# Substitutions in a nanobody modelled against archaeal CheY

The target is the chemotaxis protein CheY from a Candidatus Lokiarchaeota archaeon. The site lies in the C-terminal part of the sequence shown and spans helices, strands and adjoining loops. Nothing here was measured in an experiment: all structures and effects on binding are computed predictions.

Target sequence: MILVSVFIVEDDKSIQTLYKKFLDLYGFEVAGTASNGEEAVQKFKAFERKPDIILMDHRMPVKDGLKATKEILSIEQNANIIFASADKTVKQEALKLGILGFLEKPFSLEVLIEYIKNMATHKHI

Starting nanobody (VHH, 115 residues): QLQLVESGGGLVQAGGSMRLSCAASRNIADMLVGWHRQAPGKQRELVAKIRFVRTEYADSVKGRFTISRDNTKNTVYLQMNSLKVEDTAVYYCAAYDFSSGEEYWGQGTQVTVSS

Residues are numbered sequentially along each chain, not by an antibody scheme. In the starting model, binder CDR2 meets target N78, A79, N80, L95, K96 and L100 and also reaches Y115. Binder CDR3 lies against the target helix bearing Y115, N118, M119 and H122, while binder L32 and K49 touch the target's terminal I125. Each design is made from the running best, initially this starting nanobody, and compared with it.

1. The substitution L32N in CDR1 decreases predicted affinity. Binder L32 rests against target I125, whereas the variant cannot be placed reliably on the target. The neutral amide probably gives up a hydrophobic contact without supplying a comparable interaction. Leucine stays.

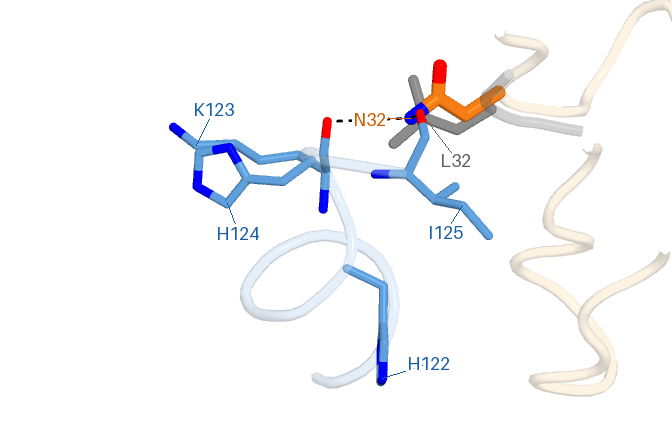
Binder L32N beside target H122, K123, H124 and I125, with the old side chain in gray, the new one in orange and target residues in blue. Here and below, any dashes link polar atoms that lie close in one sampled model; the text follows the consensus of the predictions, so the two can differ.

2. With F98M in CDR3, the design ranks worse. Binder F98 sits among target Y115, N118, M119 and H122, and its backbone hydrogen-bonds to N118. No dependable binding geometry emerges for methionine, which suggests that a flexible chain fills this helical surface less well than a flat ring. The running best is unchanged.

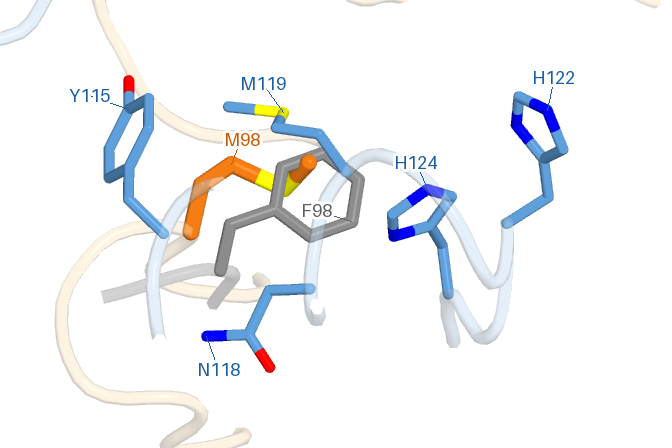
Binder F98M with target Y115, N118, M119 and H122.

3. Together, R51I in CDR2 and S99L in CDR3 greatly increase predicted affinity. Binder R51 hydrogen-bonds to target Y115 and the L100 backbone, while I51 only grazes L100. Binder S99 hardly reaches target Y115, but L99 packs against it. The gain may reflect better hydrophobic cover of that ring, relief from the cost of partly burying arginine, or both, since neither substitution is tested alone. Both are carried forward.

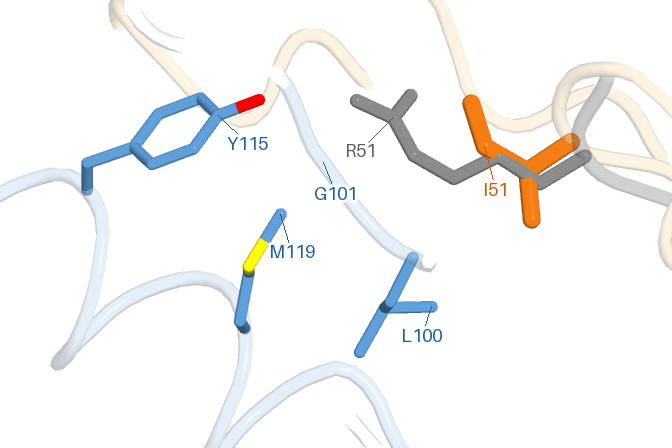
Binder R51I with target L100, G101, Y115 and M119.

4. V53T in CDR2 ranks worse. Binder V53 lies against target L95 and K96. Threonine keeps the L95 contact and hydrogen-bonds to its backbone, but leaves K96. Binder L32 and F98 also lose their packing on target H122, and binder R54 its bond to the target G98 backbone. The new hydrogen bond apparently fails to repay these losses, and valine is retained.

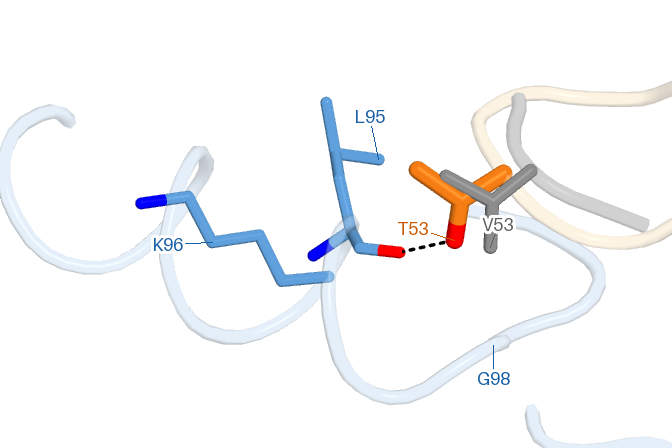
Binder V53T near target L95, K96 and G98.

5. Predicted affinity decreases sharply with R54Q in CDR2. Binder R54 hydrogen-bonds to target N80 and the backbone of A79 and G98, and lies along G98 and L100. The variant has no well-defined placement. Shorter and uncharged, glutamine probably cannot bridge these loops as the arginine side chain does. R54 stays.

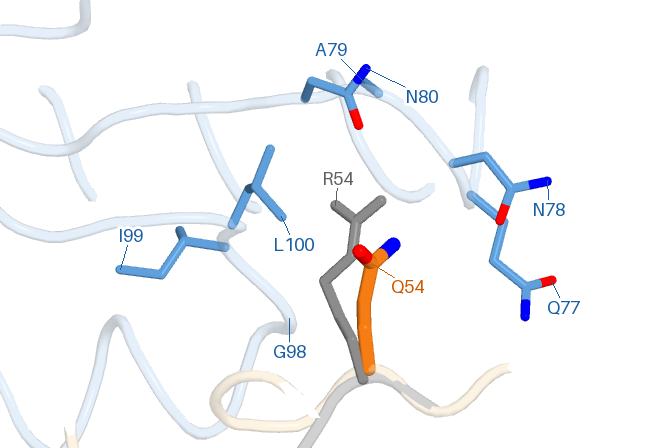
Binder R54Q, overlaid on the earlier design's pose, with target A79, N80, G98 and L100.

6. The design carrying F52Y in CDR2 ranks better. Tyrosine covers target L95, L100 and G101 just as phenylalanine does, and elsewhere binder F98 ceases to pack against target N118. The aromatic ring on this nonpolar patch is preserved, but the contacts do not explain the gain. This design becomes the running best.

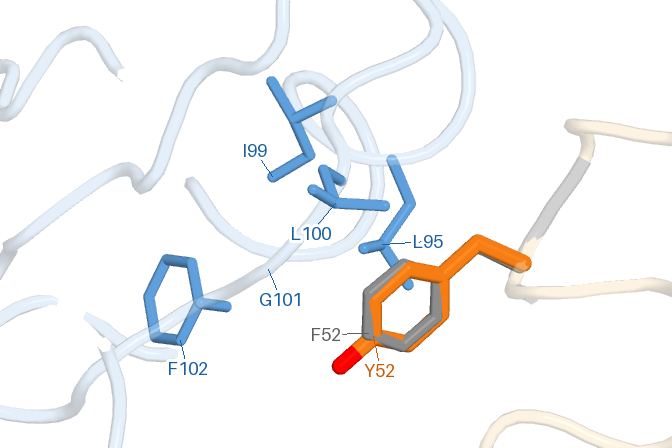
Binder F52Y with target L95, I99, L100, G101 and F102.

7. E56D in CDR2 leaves predicted affinity about the same. Binder E56 has no persistent partner, and the shorter aspartate only brushes target H124. Binder Y96 gains a hydrogen bond to target N118 and binder F98 regains packing there, while Y96 leaves target I125. These changes may offset one another. Glutamate is kept.

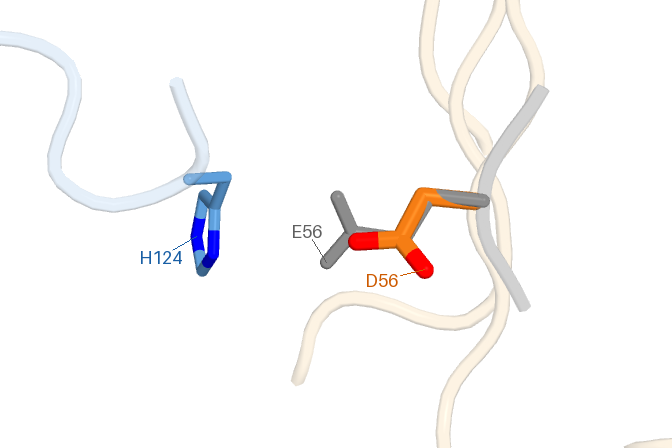
Binder E56D near target H124.

8. With I51S, the design ranks far worse. Both side chains make only glancing contact with target L100, but with serine, binder Y52 loses its packing on target L100 and G101, and binder R54 its packing on L100. A new hydrogen bond from binder Y96 to target N118 does not compensate. Isoleucine, which is retained, may provide nonpolar bulk that holds its CDR2 neighbours in place.

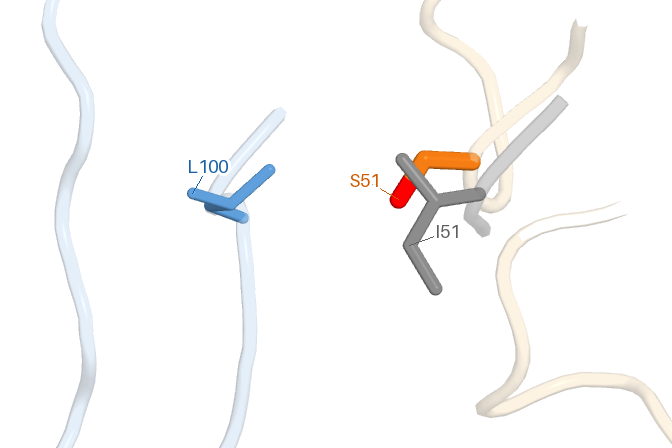
Binder I51S beside target L100.

9. Y96F in CDR3 ranks about level with the running best. Binder Y96 hydrogen-bonds to the target N118 backbone and contacts N118, H122 and I125, whereas phenylalanine keeps only the packing on N118 and H122. Meanwhile, binder K49 gains a bond to the target H122 backbone, and binder F98 packs against N118. The hydroxyl seems dispensable, but the substitution is not adopted.

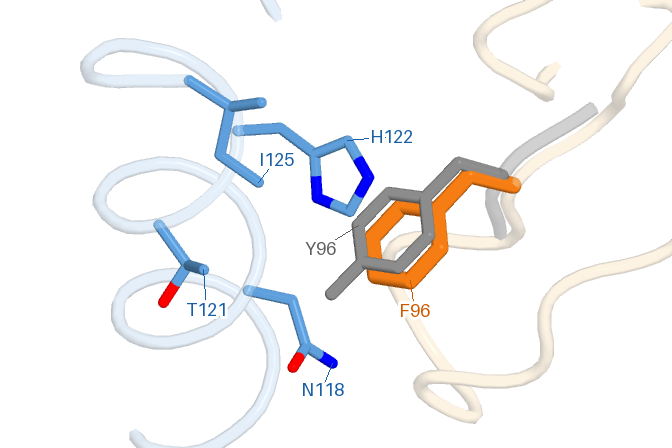
Binder Y96F with target N118, T121, H122 and I125.

10. Combining D30E in CDR1 with Y52V in CDR2 greatly decreases predicted affinity. Either acid at binder position 30 forms a salt bridge with target K91. At position 52, valine touches target L95 but no longer covers L100 and G101. Loss of the ring is the likelier cause, although this pair cannot establish that. Neither substitution is kept.

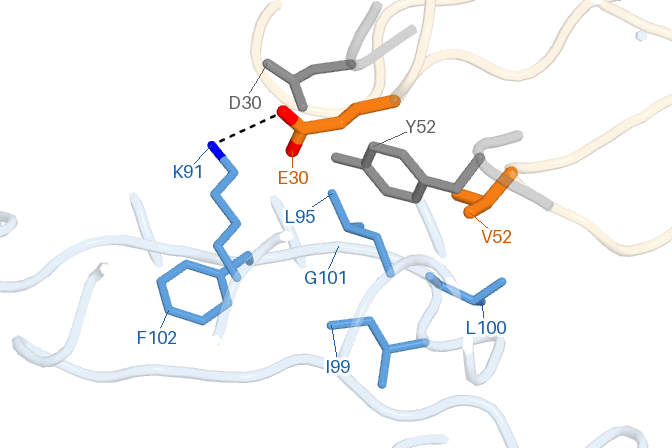
Binder Y52V and D30E with target K91, L95, L100 and G101.

11. G101H in CDR3 ranks far worse. Binder G101 scarcely meets target N118, whereas histidine contacts E114 and N118 and hydrogen-bonds to the latter. Binder F98 also gains packing on N118, but binder K49 loses its bond to the target I125 backbone and binder V53 leaves target K96. The added side chain may distort CDR3 or shift the binder at a cost exceeding the local gains. Glycine stays.

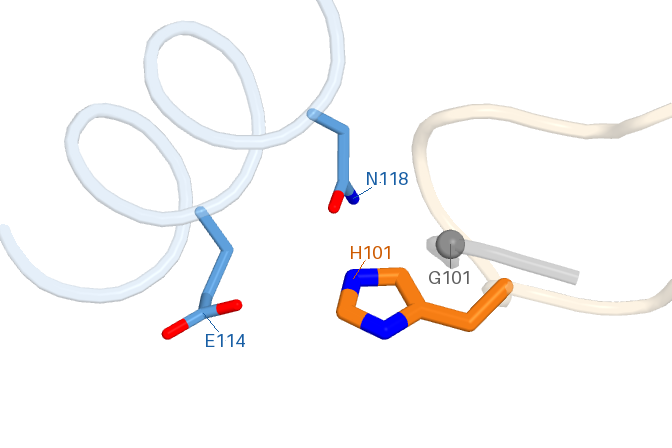
Binder G101H near target E114 and N118.

12. Predicted affinity is essentially unchanged by A29E in CDR1. Binder A29 makes no lasting contact, while glutamate hydrogen-bonds to target Q92. Binder F98 gains packing on target N118, and binder K49 loses its bond to the target I125 backbone. The new polar bond may be worth little more than the bonds to water it replaces. Alanine is retained.

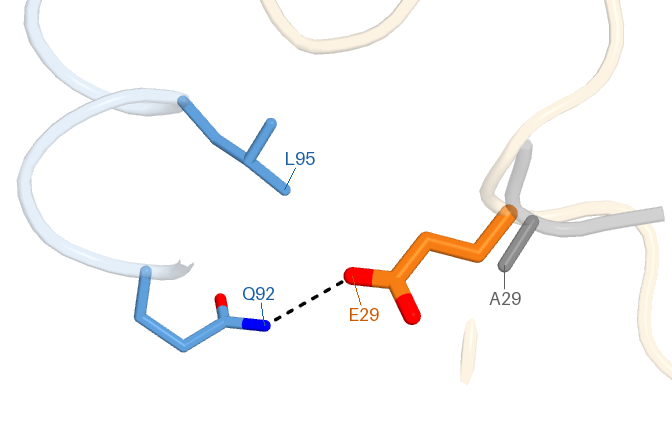
Binder A29E near target Q92 and L95.

13. The CDR2 pair V53N and R54G ranks far worse. In the running best, binder V53 contacts target L95 and K96, while binder R54 bonds to target N80 and the backbone of N78, A79 and G98. The variant yields no trustworthy complex. Removing arginine is a plausible cause given R54Q, but V53N may contribute. Both are discarded.

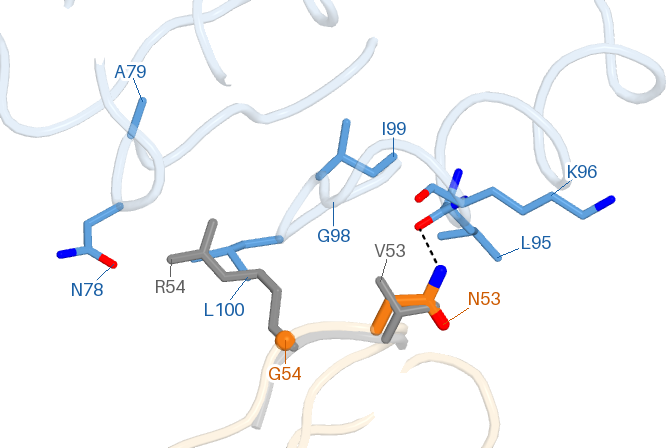
Binder R54G and V53N with target N78, A79, L95, K96, G98 and L100.

14. M31E in CDR1 decreases predicted affinity. Neither side chain contacts the target consistently, yet binder K49 loses its bond to the target I125 backbone and binder Y52 its packing on target G101. The effect is presumably indirect, perhaps through the support that methionine gives the binder's loops. M31 stays.

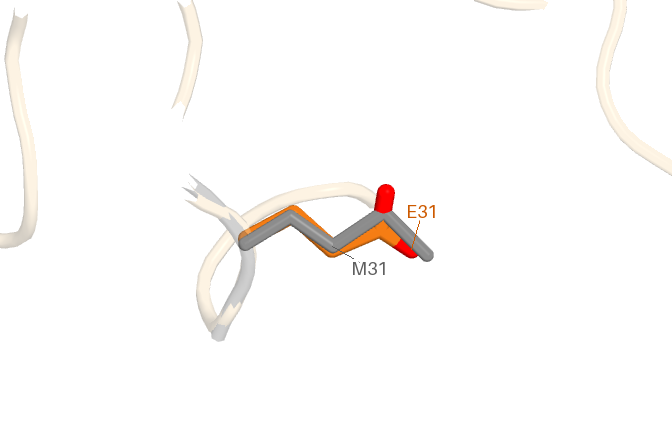
Binder M31E, with no target residue close enough to be drawn.

15. The R54K design ranks worse. Lysine exchanges arginine's hydrogen-bond network, and its packing on target G98 and L100, for a bond to the target Q77 backbone. Binder I51 now packs against L100. Positive charge alone appears insufficient, probably because lysine lacks the broad, planar array of donors in a guanidinium group. Arginine is kept.

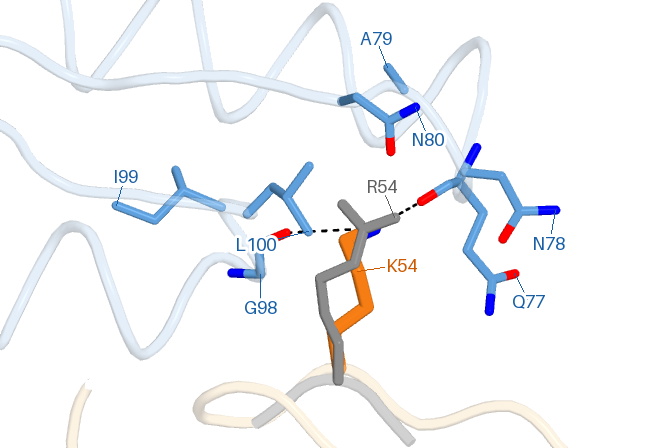
Binder R54K with target Q77, N78, A79, N80, G98 and L100.

16. A large decrease in predicted affinity follows I51E. Binder I51 only skims target L100, but with glutamate the model finds no convincing bound arrangement. A carboxylate is probably costly beside this nonpolar surface and, like serine, may fail to support the neighbouring residues. The running best is unchanged.

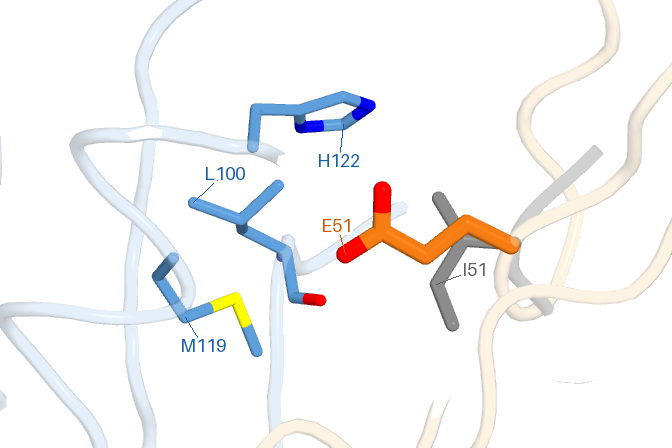
Binder I51E with target L100, M119 and H122.

17. L32E in CDR1 increases predicted affinity. In the running best, binder L32 rests on target H122 and I125. Glutamate instead hydrogen-bonds to H122 and forms a salt bridge with target K123, which now also pairs with binder E56. Binder K49 and Y96 lose their contacts with I125, and K49 comes close to the like-charged K123. The new charge pairs apparently outweigh these costs, and E32 is carried forward.

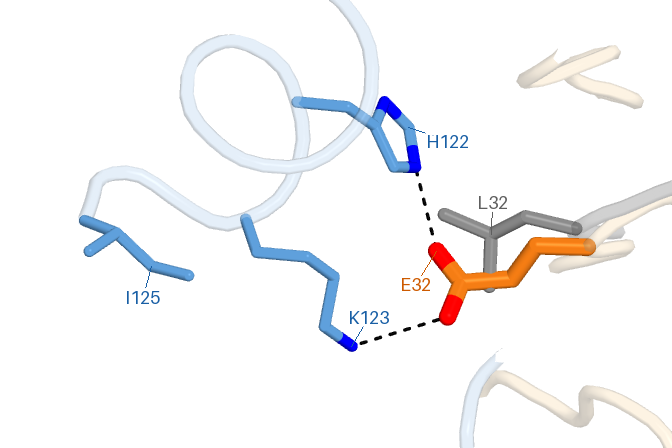
Binder L32E with target H122, K123 and I125.

18. With E32T, the design ranks far worse. Binder E32 engages target H122 and K123, whereas the threonine variant has no reliable position on the target. Like asparagine earlier, threonine is short, polar and neutral, so it probably offers neither glutamate's charge pairing nor leucine's packing. Glutamate stays.

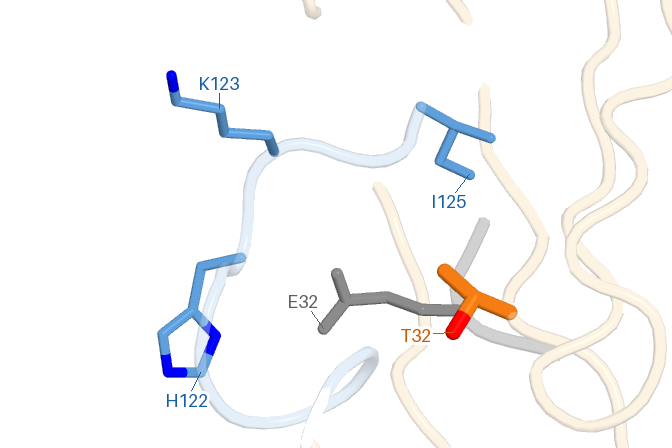
Binder E32T with target H122, K123 and I125.

19. Y52M and R54H together decrease predicted affinity steeply. Binder Y52 covers target L95, L100 and G101, and binder R54 bonds to target A79, N80 and G98. With both replaced, the binding mode is uncertain. Losing the tyrosine ring and losing arginine's reach could each be harmful, and their shares cannot be separated. Neither substitution is adopted.

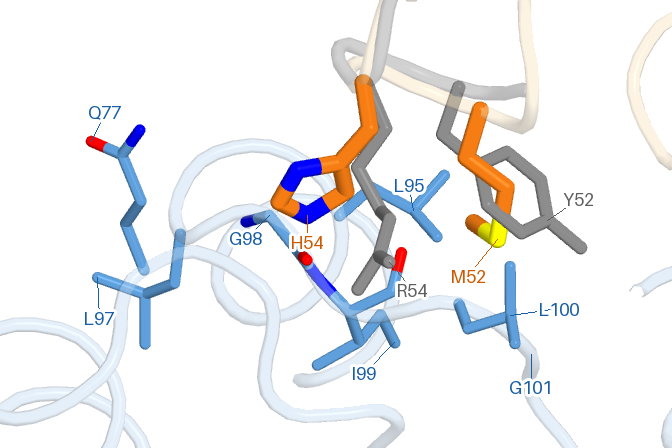
Binder Y52M and R54H, overlaid on the earlier design's pose, with target Q77, L95, G98, L100 and G101.

The overall best is design 17, which carries L32E, R51I, F52Y and S99L. It ranks far better than the starting nanobody, and its interface is predicted with confidence.

Final sequence: QLQLVESGGGLVQAGGSMRLSCAASRNIADMEVGWHRQAPGKQRELVAKIIYVRTEYADSVKGRFTISRDNTKNTVYLQMNSLKVEDTAVYYCAAYDFLSGEEYWGQGTQVTVSS

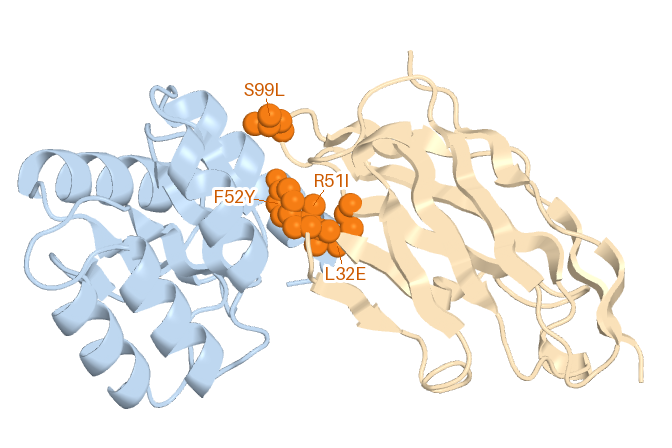
The final complex, with the target in pale blue, the binder in pale orange and side chains that differ from the start as orange spheres.

The predictions favor a binder that covers this target's nonpolar patches and places charged groups around them. In CDR2, they favor an aromatic ring at position 52, preferably tyrosine, over target L95, L100 and G101, with valine at 53 against target L95 and K96. Arginine at 54 bonds to target N80 and the nearby loop backbones. Isoleucine at 51 is preferred to serine or glutamate despite making little direct contact.

In CDR3, the favored residues are phenylalanine at 98 against target Y115, M119 and H122, and tyrosine or phenylalanine at 96 against target N118 and H122. Leucine at 99 covers target Y115, although its benefit is seen only together with I51. Among the charged contacts, binder E32 and E56 pair with target K123, and binder D30 with target K91. Only for E32 is a predicted gain isolated.

The predictions argue against replacing binder R54, even with lysine, and against short, neutral polar residues at 32, threonine at 53, methionine at 98, glutamate at 31 and histidine at 101. An added hydrogen bond is not enough in itself: the designs that gain one at 53 or 101 while losing established packing rank worse.